# A nanobody against a HicB-like antitoxin

The starting design is a nanobody that lies across the strands and an adjoining helix of its target, a HicB-like antitoxin domain-containing protein. Every structure here is computer-generated, and binding effects are predicted from those interfaces, not measured.

Target: MFIPAALHKDEHSAYGVTIPDLPGCFSCGDTVEEAVANARSAAYMHIDGMIEDGGFKNLAVSSIADLSQEPDYHGATWVMIEIDPAKISRQQIRFNVSWPQYLLDRVDEYTSANHETRSGFLAKAALLTMNQA

Starting nanobody: QVQLVESGGGLVQAGGSLRLSCAASGITDDIRASGWYRQAPGKERELVAGINVKRGSTYYADSVKGRFTISRDNAKNTVYLQMNSLKPEDTAVYYCAATVLGGGNAFYWGQGTQVTVSS

Backbone model:
């Protein structure tokens, strides 16, 4: 998924990135590339902290058209940052599944060929199914 | 405008502890968040820990979670990084950073303080 980020630099500051949909999330860099790369990492760290505090439900995505009218973002350059939903929660929960052997064999053949795990395959498939609904 | 000055770096043996301080001066009432970055030789600068000023919420990189603690003294406009169980991999220049709300969304960091962890 992609979320909007406000890139800004004053004459005497580093490049800064703020993520409006994650209040208080920021990053810096001496180059645009550094600041944007750090923003992606900061977003994951920020979401992890919100989950641990119990305040995170869903990531809302605001429109740049609306955000650009806010005084706090005056003079910002807007970039879109890709967030992988599968990486949002890092708490690992174990659970058991019971499948027909033929299905497991097909999954193992696929995951082996693609250098994936069963767990990674299931998480990806679940996200794809939920996003199609 | 905000000015940030780091202190507390130095040489320490593996397993040891250091406490970094970041004093902020200037127009500090608009600071929304503070954090610590680090840059090891030949590597990119990475975010290590952050703190939201109003909520006090903290967040950490996986490589330091459980060992480092960020905190803020609002009365002194000072952000701290307590670093425990230090490893040679923690050797880097550590930079304090802050973001300011309103009127420009400016971001600042200091000149950095060296932390060297010997094995």
């Amino acid at each position: 998924m992609f979320i909007p980020a406000a890139l800004h630099k004053d004459e005497h500051s580093a490049y800064g990135v703020t993520i409006p949909d994650l209040p208080g999330c920021f990053s810096c860099g001496d180059t645009v590339e550094e600041a944007v790369a750090n923003a992606r990492s900061a977003a994951y760290m920020h979401i992890d902290g919100m989950i641990e505090d119990g305040g995170f439900k869903n990531l809302a995505v605001s429109s740049i058209a609306d955000l650009s009218q806010e005084p706090d973002y005056h003079g910002a350059t807007w970039v879109m940052i890709e967030i992988d939903p599968a990486k949002i929660s890092r708490q690992q929960i174990r659970f058991n599944v019971s499948w027909p052997q033929y299905l497991l064999d097909r999954v193992d053949e696929y995951t082996s060929a693609n250098h994936e795990t069963r767990s990674g395959f299931l998480a990806k498939a679940a996200l794809l199914t939920m996003n199609q609904a | 405008q905000v000015q940030l000055v780091e202190s507390g770096g130095g040489l320490v043996q593996a397993g040891g502890s250091l406490r970094l301080s970041c004093a902020a001066s200037g127009i500090t009432d608009d600071i929304r968040a503070s954090g610590w970055y680090r840059q090891a030789p030949g590597k990119e600068r990475e975010l290590v820990a952050g703190i939201n000023v109003k909520r006090g919420s903290t967040y950490y990189a996986d490589s330091v979670k459980g060992r480092f603690t960020i905190s803020r003294d609002n009365a002194k406009n000072t952000v701290y990084l307590q670093m425990n169980s230090l490893k040679p991999e923690d050797t880097a220049v550590y930079y304090c950073a802050a973001t300011v709300l309103g009127g420009g969304n400016a971001f600042y960091w200091g000149q950095g303080t060296q932390v060297t962890v010997s094995s």

Numbering is sequential along each chain, not by an antibody scheme. The binder's CDR3 covers the strands, with F107 spread over target residues G16 to T18 and F26 to C28. Binder residues A33, A97 and T99 also meet the target's F26. Framework L47 and CDR2 Y59 lean on the helix around target M45, while framework R45 forms salt bridges with target D30 and E34.

Each step mutates the parent sequence, meaning the best design so far.

## Step 1: G104S

In CDR3, G104 hydrogen-bonds through its backbone to the target's H8. If serine is introduced, the predicted verdict for binding is essentially no change. The serine only grazes target H8 and D10, apparently offering little, and the parent stays.

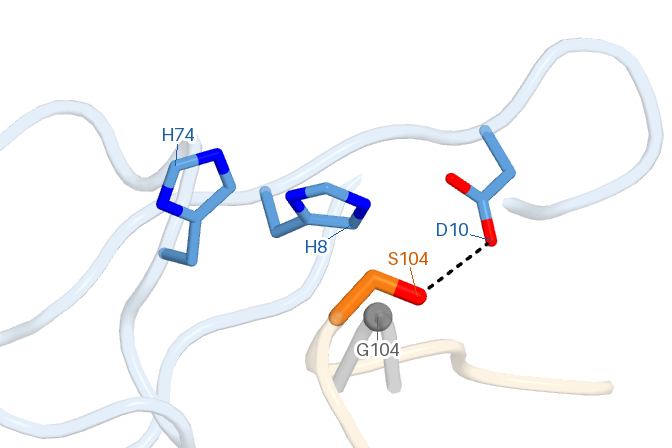
G104S near target H8, D10 and H74, with the old side chain gray, the new one orange and target residues blue. These views use one predicted model apiece and draw its polar contacts as dashes; the text counts only contacts that most of the models share.

## Step 2: Y59T+F107L

Y59 rests on the target's helical M45 and H46, and F107 covers the strands. With both replaced, the modelled hold loosens, and the binder cannot be placed reliably. Losing broad aromatic surfaces probably costs packing, though the two effects cannot be separated.

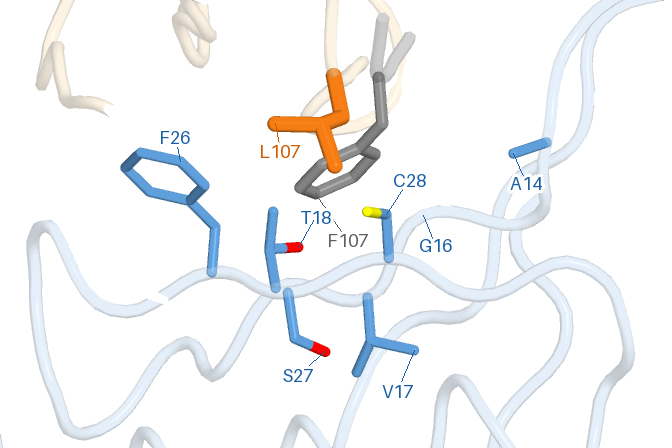
F107L with target A14, G16 to T18 and F26 to C28.

## Step 3: N105L

N105 in CDR3 lies against target H8 and hydrogen-bonds to the backbone of target D72. With leucine in place, the binder is predicted to bind far better. L105 contacts target T18 and Y73, and its backbone bonds to H8. A nonpolar side chain likely suits the methyl group and ring on offer here. N105L joins the parent sequence.

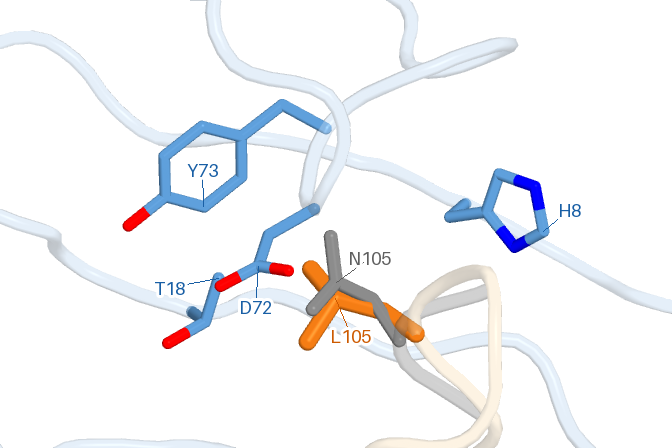
N105L with target H8, T18, D72 and Y73.

## Step 4: A98L+Y108L

At the base of CDR3, A98 skims target F26 and C28, while Y108 rests on target S13. The pair is computed to be strongly destabilizing for binding. No dependable pose emerges, so a disturbed loop base is only a guess.

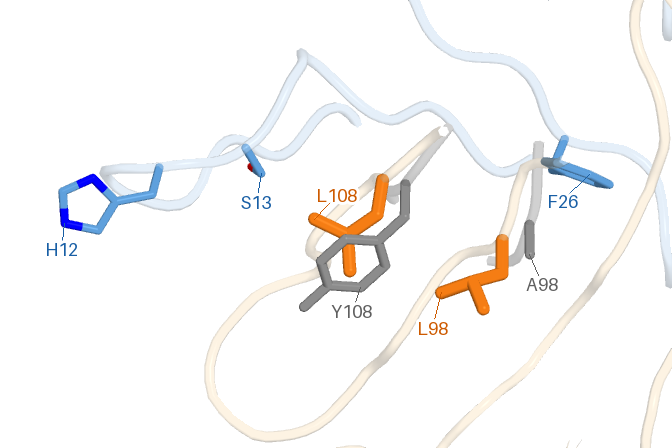
A98L+Y108L with target H12, S13 and F26.

## Step 5: L101I+A106S

In CDR3, L101 touches target D72, and A106 brushes target D10. The model estimates that these mutations boost binding. I101 now reaches target T18 too, S106 lightly meets target D10 and S13, and the binder's F107 regains a T18 contact lost in step 3. The loop may sit more snugly, though neither mutation can be credited alone. Both are carried forward.

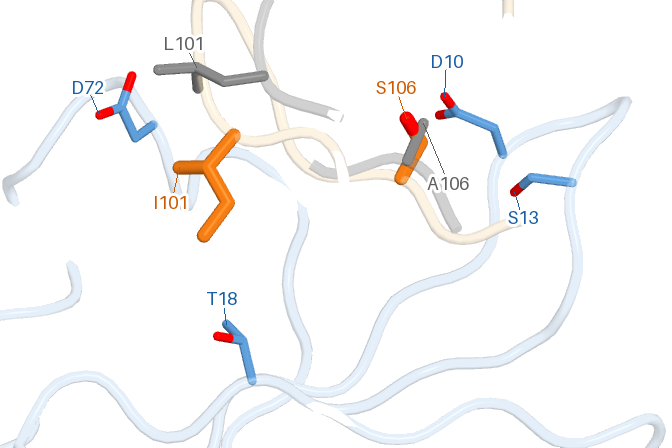
L101I+A106S with target D10, S13, T18 and D72.

## Step 6: A97G+I101L

A97 abuts target F26, and I101 spans target T18 and D72. If both mutations are made, the prediction is severe impairment, with no trustworthy placement. Earlier parents tolerated leucine at 101, so I suspect the glycine, which removes a methyl group and adds flexibility, but it is not tested alone.

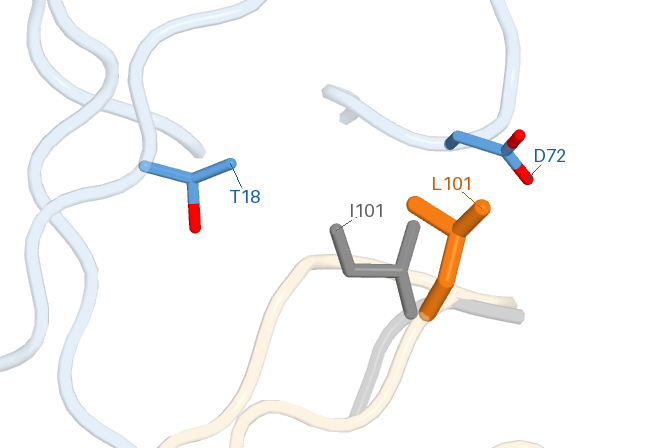
I101L with target T18 and D72.

## Step 7: G102M

G102 in CDR3 just reaches target D72. With methionine, the predicted grip weakens. M102 finds no lasting partner, and the binder's I101 and F107 both lose target T18. The loop may need glycine's backbone freedom here.

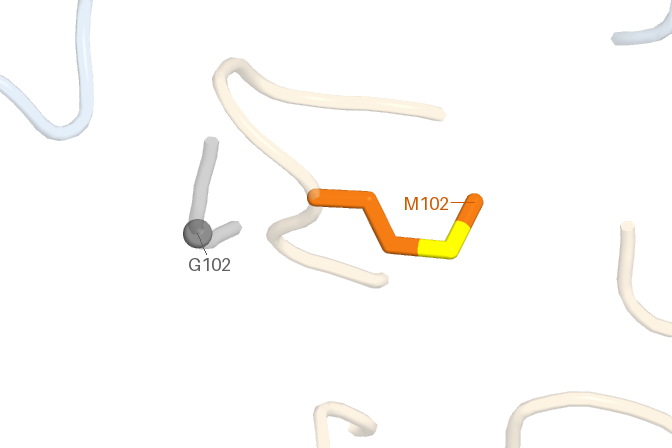
G102M, with the old binder laid onto the new pose and no target residue close enough to draw.

## Step 8: S34N

S34 in CDR1 makes glancing contact with target F26. With asparagine in place, expected binding is about the same. The contact remains marginal, suggesting this side chain contributes little, and the parent is unchanged.

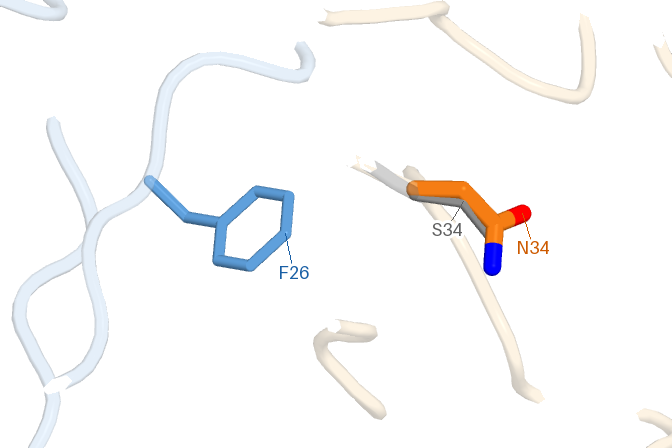
S34N beside target F26.

## Step 9: A33I+I101F

A33 in CDR1 sits against target G24 and F26, and I101 against target T18 and D72. The computed effect on binding is strongly destabilizing. I33 keeps its partners, but F101 loses T18, and the binder's F107 loses target Y15. Added bulk at either site may unseat CDR3.

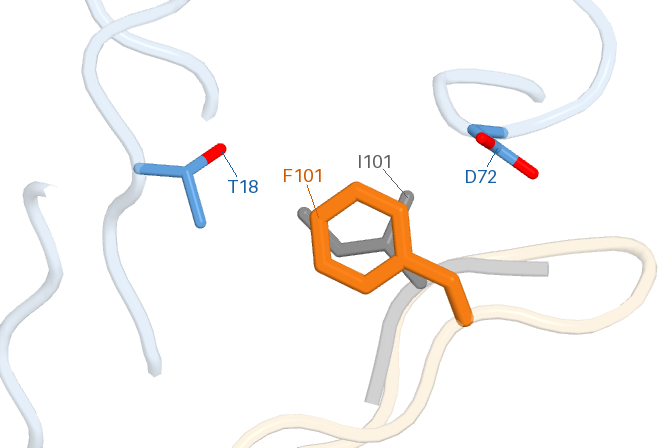
I101F with target T18 and D72.

## Step 10: S106T

S106 lightly touches target D10 and S13. The model estimates that threonine greatly diminishes binding. T106 only brushes D10, and the binder's I101 and F107 again lose target T18. Since alanine and serine both fit, branching next to the backbone probably distorts the loop.

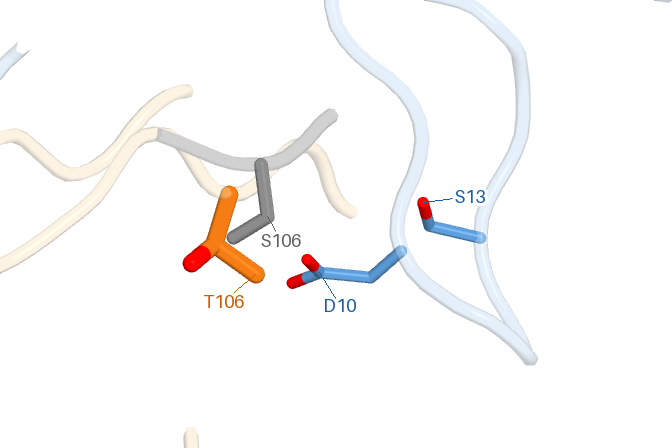
S106T with target D10 and S13.

## Step 11: S106T+F107W

S106 borders target D10 and S13. Its neighbor F107 now covers target H8, Y15 to T18 and F26, with a backbone bond to target A14. If both change, predicted binding is badly impaired, and the pose becomes uncertain. S106T is already costly alone, so we learn little about tryptophan beyond its failure to compensate.

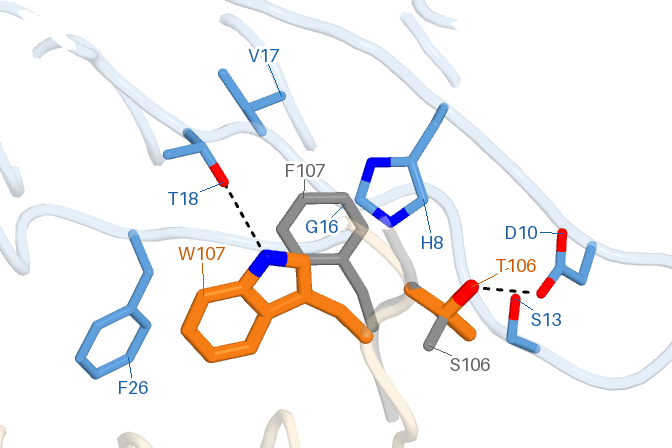
S106T+F107W with target H8, D10, S13, G16 to T18 and F26.

## Step 12: A97P

A97, at the start of CDR3, contacts target F26. With proline, the modelled hold loosens sharply. P97 meets target C28 instead, and the binder's A33 loses target G24 and F26. New contacts elsewhere do not compensate. Proline lacks a backbone NH and likely distorts the strand supporting the loop.

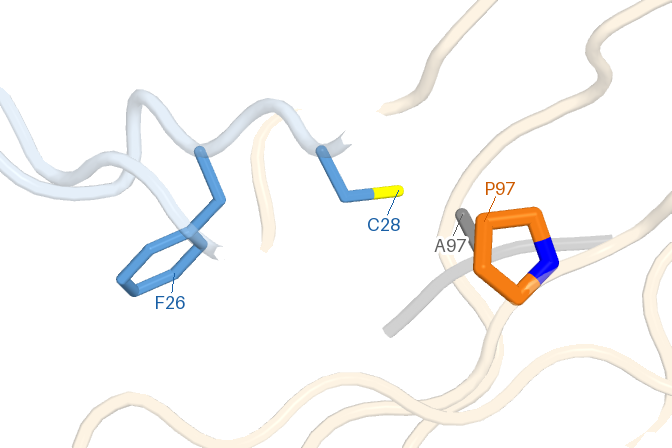
A97P with target F26 and C28.

## Step 13: G103F+Y108R

G103 makes a backbone hydrogen bond to target D72, and Y108 lies on target S13. With these mutations, the binder is expected to bind far worse. It has no convincing pose, so contacts cannot explain the loss, although both variants replacing Y108 fare badly.

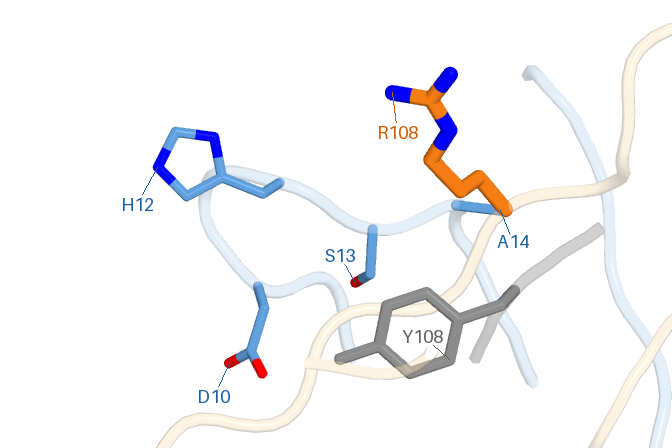
Y108R near target D10, H12, S13 and A14, with the variant laid onto the earlier design's pose.

## Step 14: N52T+S57T+T99E

In CDR2, N52 bonds to the backbone of target P23, and S57 now only skirts target D53. T99 in CDR3 touches target F26. Together, the mutations are predicted to stabilize binding.

T52 settles against target G24. T57 bonds to target D53 and contacts G49 and M50, plausibly using both its hydroxyl and its methyl group. E99 keeps target F26 and adds a hydrogen bond to T18, while the binder's R32 gains target T18 and G24. The credit cannot be divided, and all three enter the parent sequence.

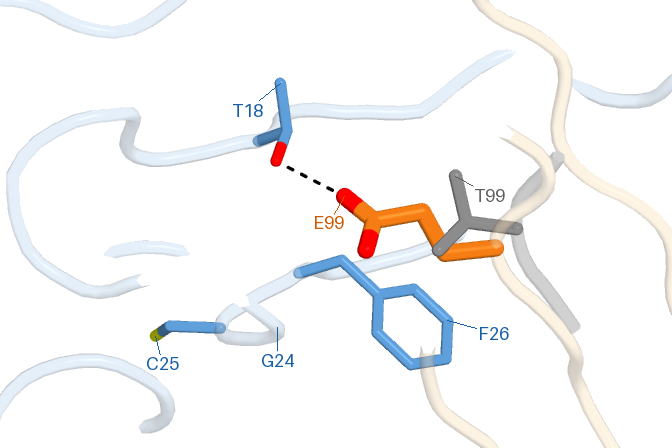
T99E with target T18, G24, C25 and F26.

## Step 15: Y59F+I101A+G103A

Y59 lies on target M45 and H46, I101 now meets target D72 and Y73, and G103 bonds to D72. The model estimates reduced binding. F59 keeps the helix contacts, but A101 has no stable partner, and A103 trades the bond for a faint touch on target P71. That points toward the CDR3 mutations without proving it.

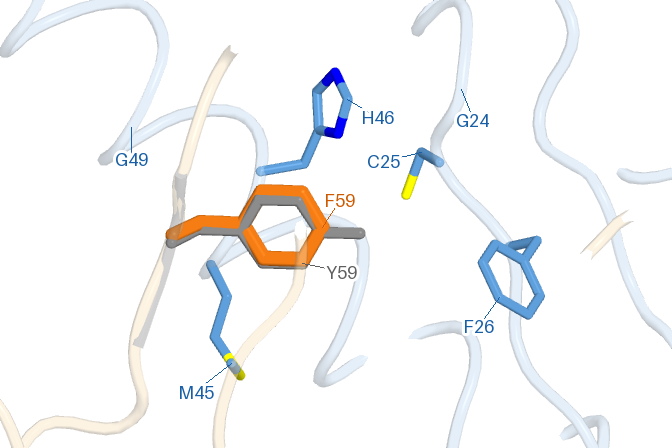
Y59F with target G24 to F26, M45, H46 and G49.

## Step 16: E99D

E99 bonds to target T18 and lies against F26. If aspartate is introduced, the predicted result is impairment. D99 keeps F26 but loses the hydrogen bond. The charge is identical, so glutamate's extra reach is probably what matters.

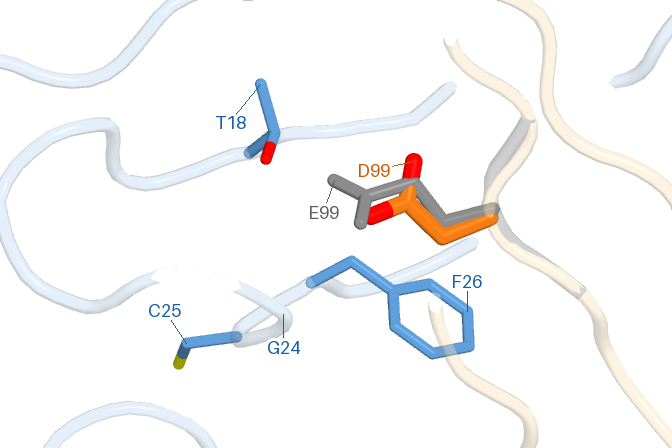
E99D with target T18, G24, C25 and F26.

## Step 17: R32W+T57S+A98V

R32 in CDR1 bonds to target T18 and touches G24. T57 engages target G49, M50 and D53, and A98 skims target F26 and C28. With all three changed, the computed hold weakens greatly, and no reliable pose remains. Enlarging A98 also accompanied the loss in step 4, but neither variant isolates it.

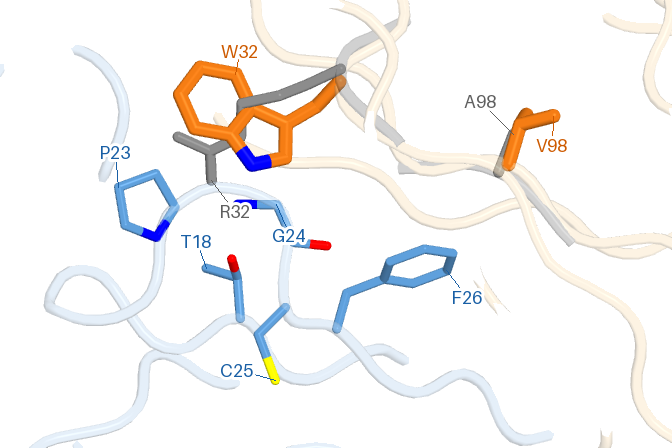
R32W+A98V near target T18 and P23 to F26, with the variant laid onto the earlier design's pose.

## Step 18: R32H

R32 reaches target T18 and G24. With histidine in place, predicted binding is about the same. H32 makes no persistent target contact, so the arginine's interactions appear dispensable. The parent is retained.

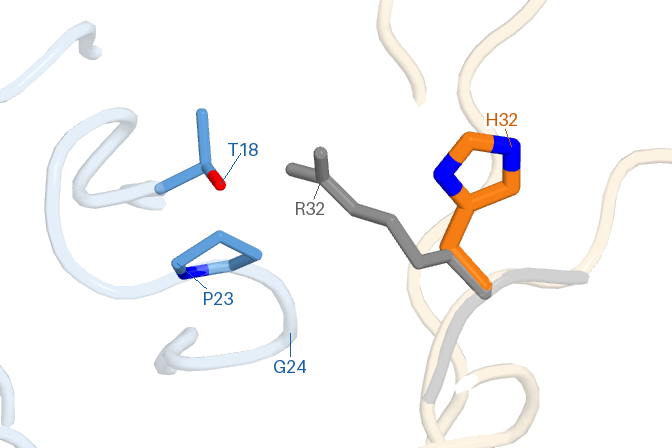
R32H with target T18, P23 and G24.

## The resulting design

The best design comes from step 14 and carries N52T+S57T+T99E+L101I+N105L+A106S. It is predicted to bind far better than the start, with a confidently modelled interface.

Final nanobody: QVQLVESGGGLVQAGGSLRLSCAASGITDDIRASGWYRQAPGKERELVAGITVKRGTTYYADSVKGRFTISRDNAKNTVYLQMNSLKPEDTAVYYCAAEVIGGGLSFYWGQGTQVTVSS

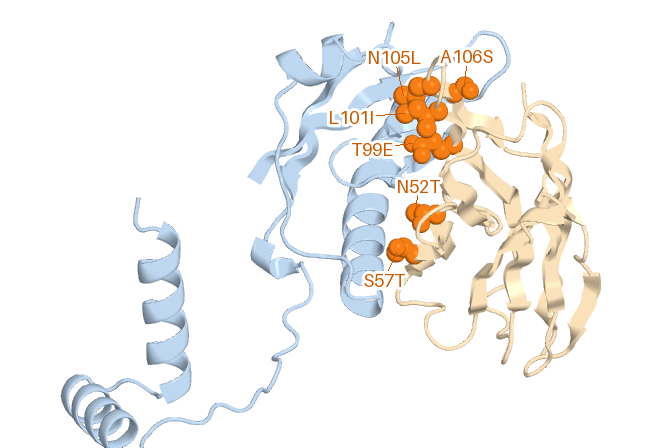
The whole final complex, with the target pale blue, the binder pale orange and side chains that differ from the start as orange spheres.

## What this target wants

The predictions favor nonpolar cover over the target's strands and nearby loop. Leucine at binder position 105, beside target H8 and T18, gives the clearest gain. F107 is the broad anchor, accompanied by I101 and by small A33 and A97 against target F26. At binder position 99, glutamate reaches target T18 where aspartate does not.

Along the helix, the favored binder keeps an aromatic at 59 and L47 on target M45, with T57 bonding to target D53. Salt bridges from binder R45, R55 and K65 meet the target's acidic residues, though these positions are never varied.

The predictions disfavor threonine at binder position 106, proline at 97 and methionine at 102, probably because they reshape CDR3. On evidence from combined mutations only, they also discourage enlarging the binder's A98 or G103, or replacing Y108.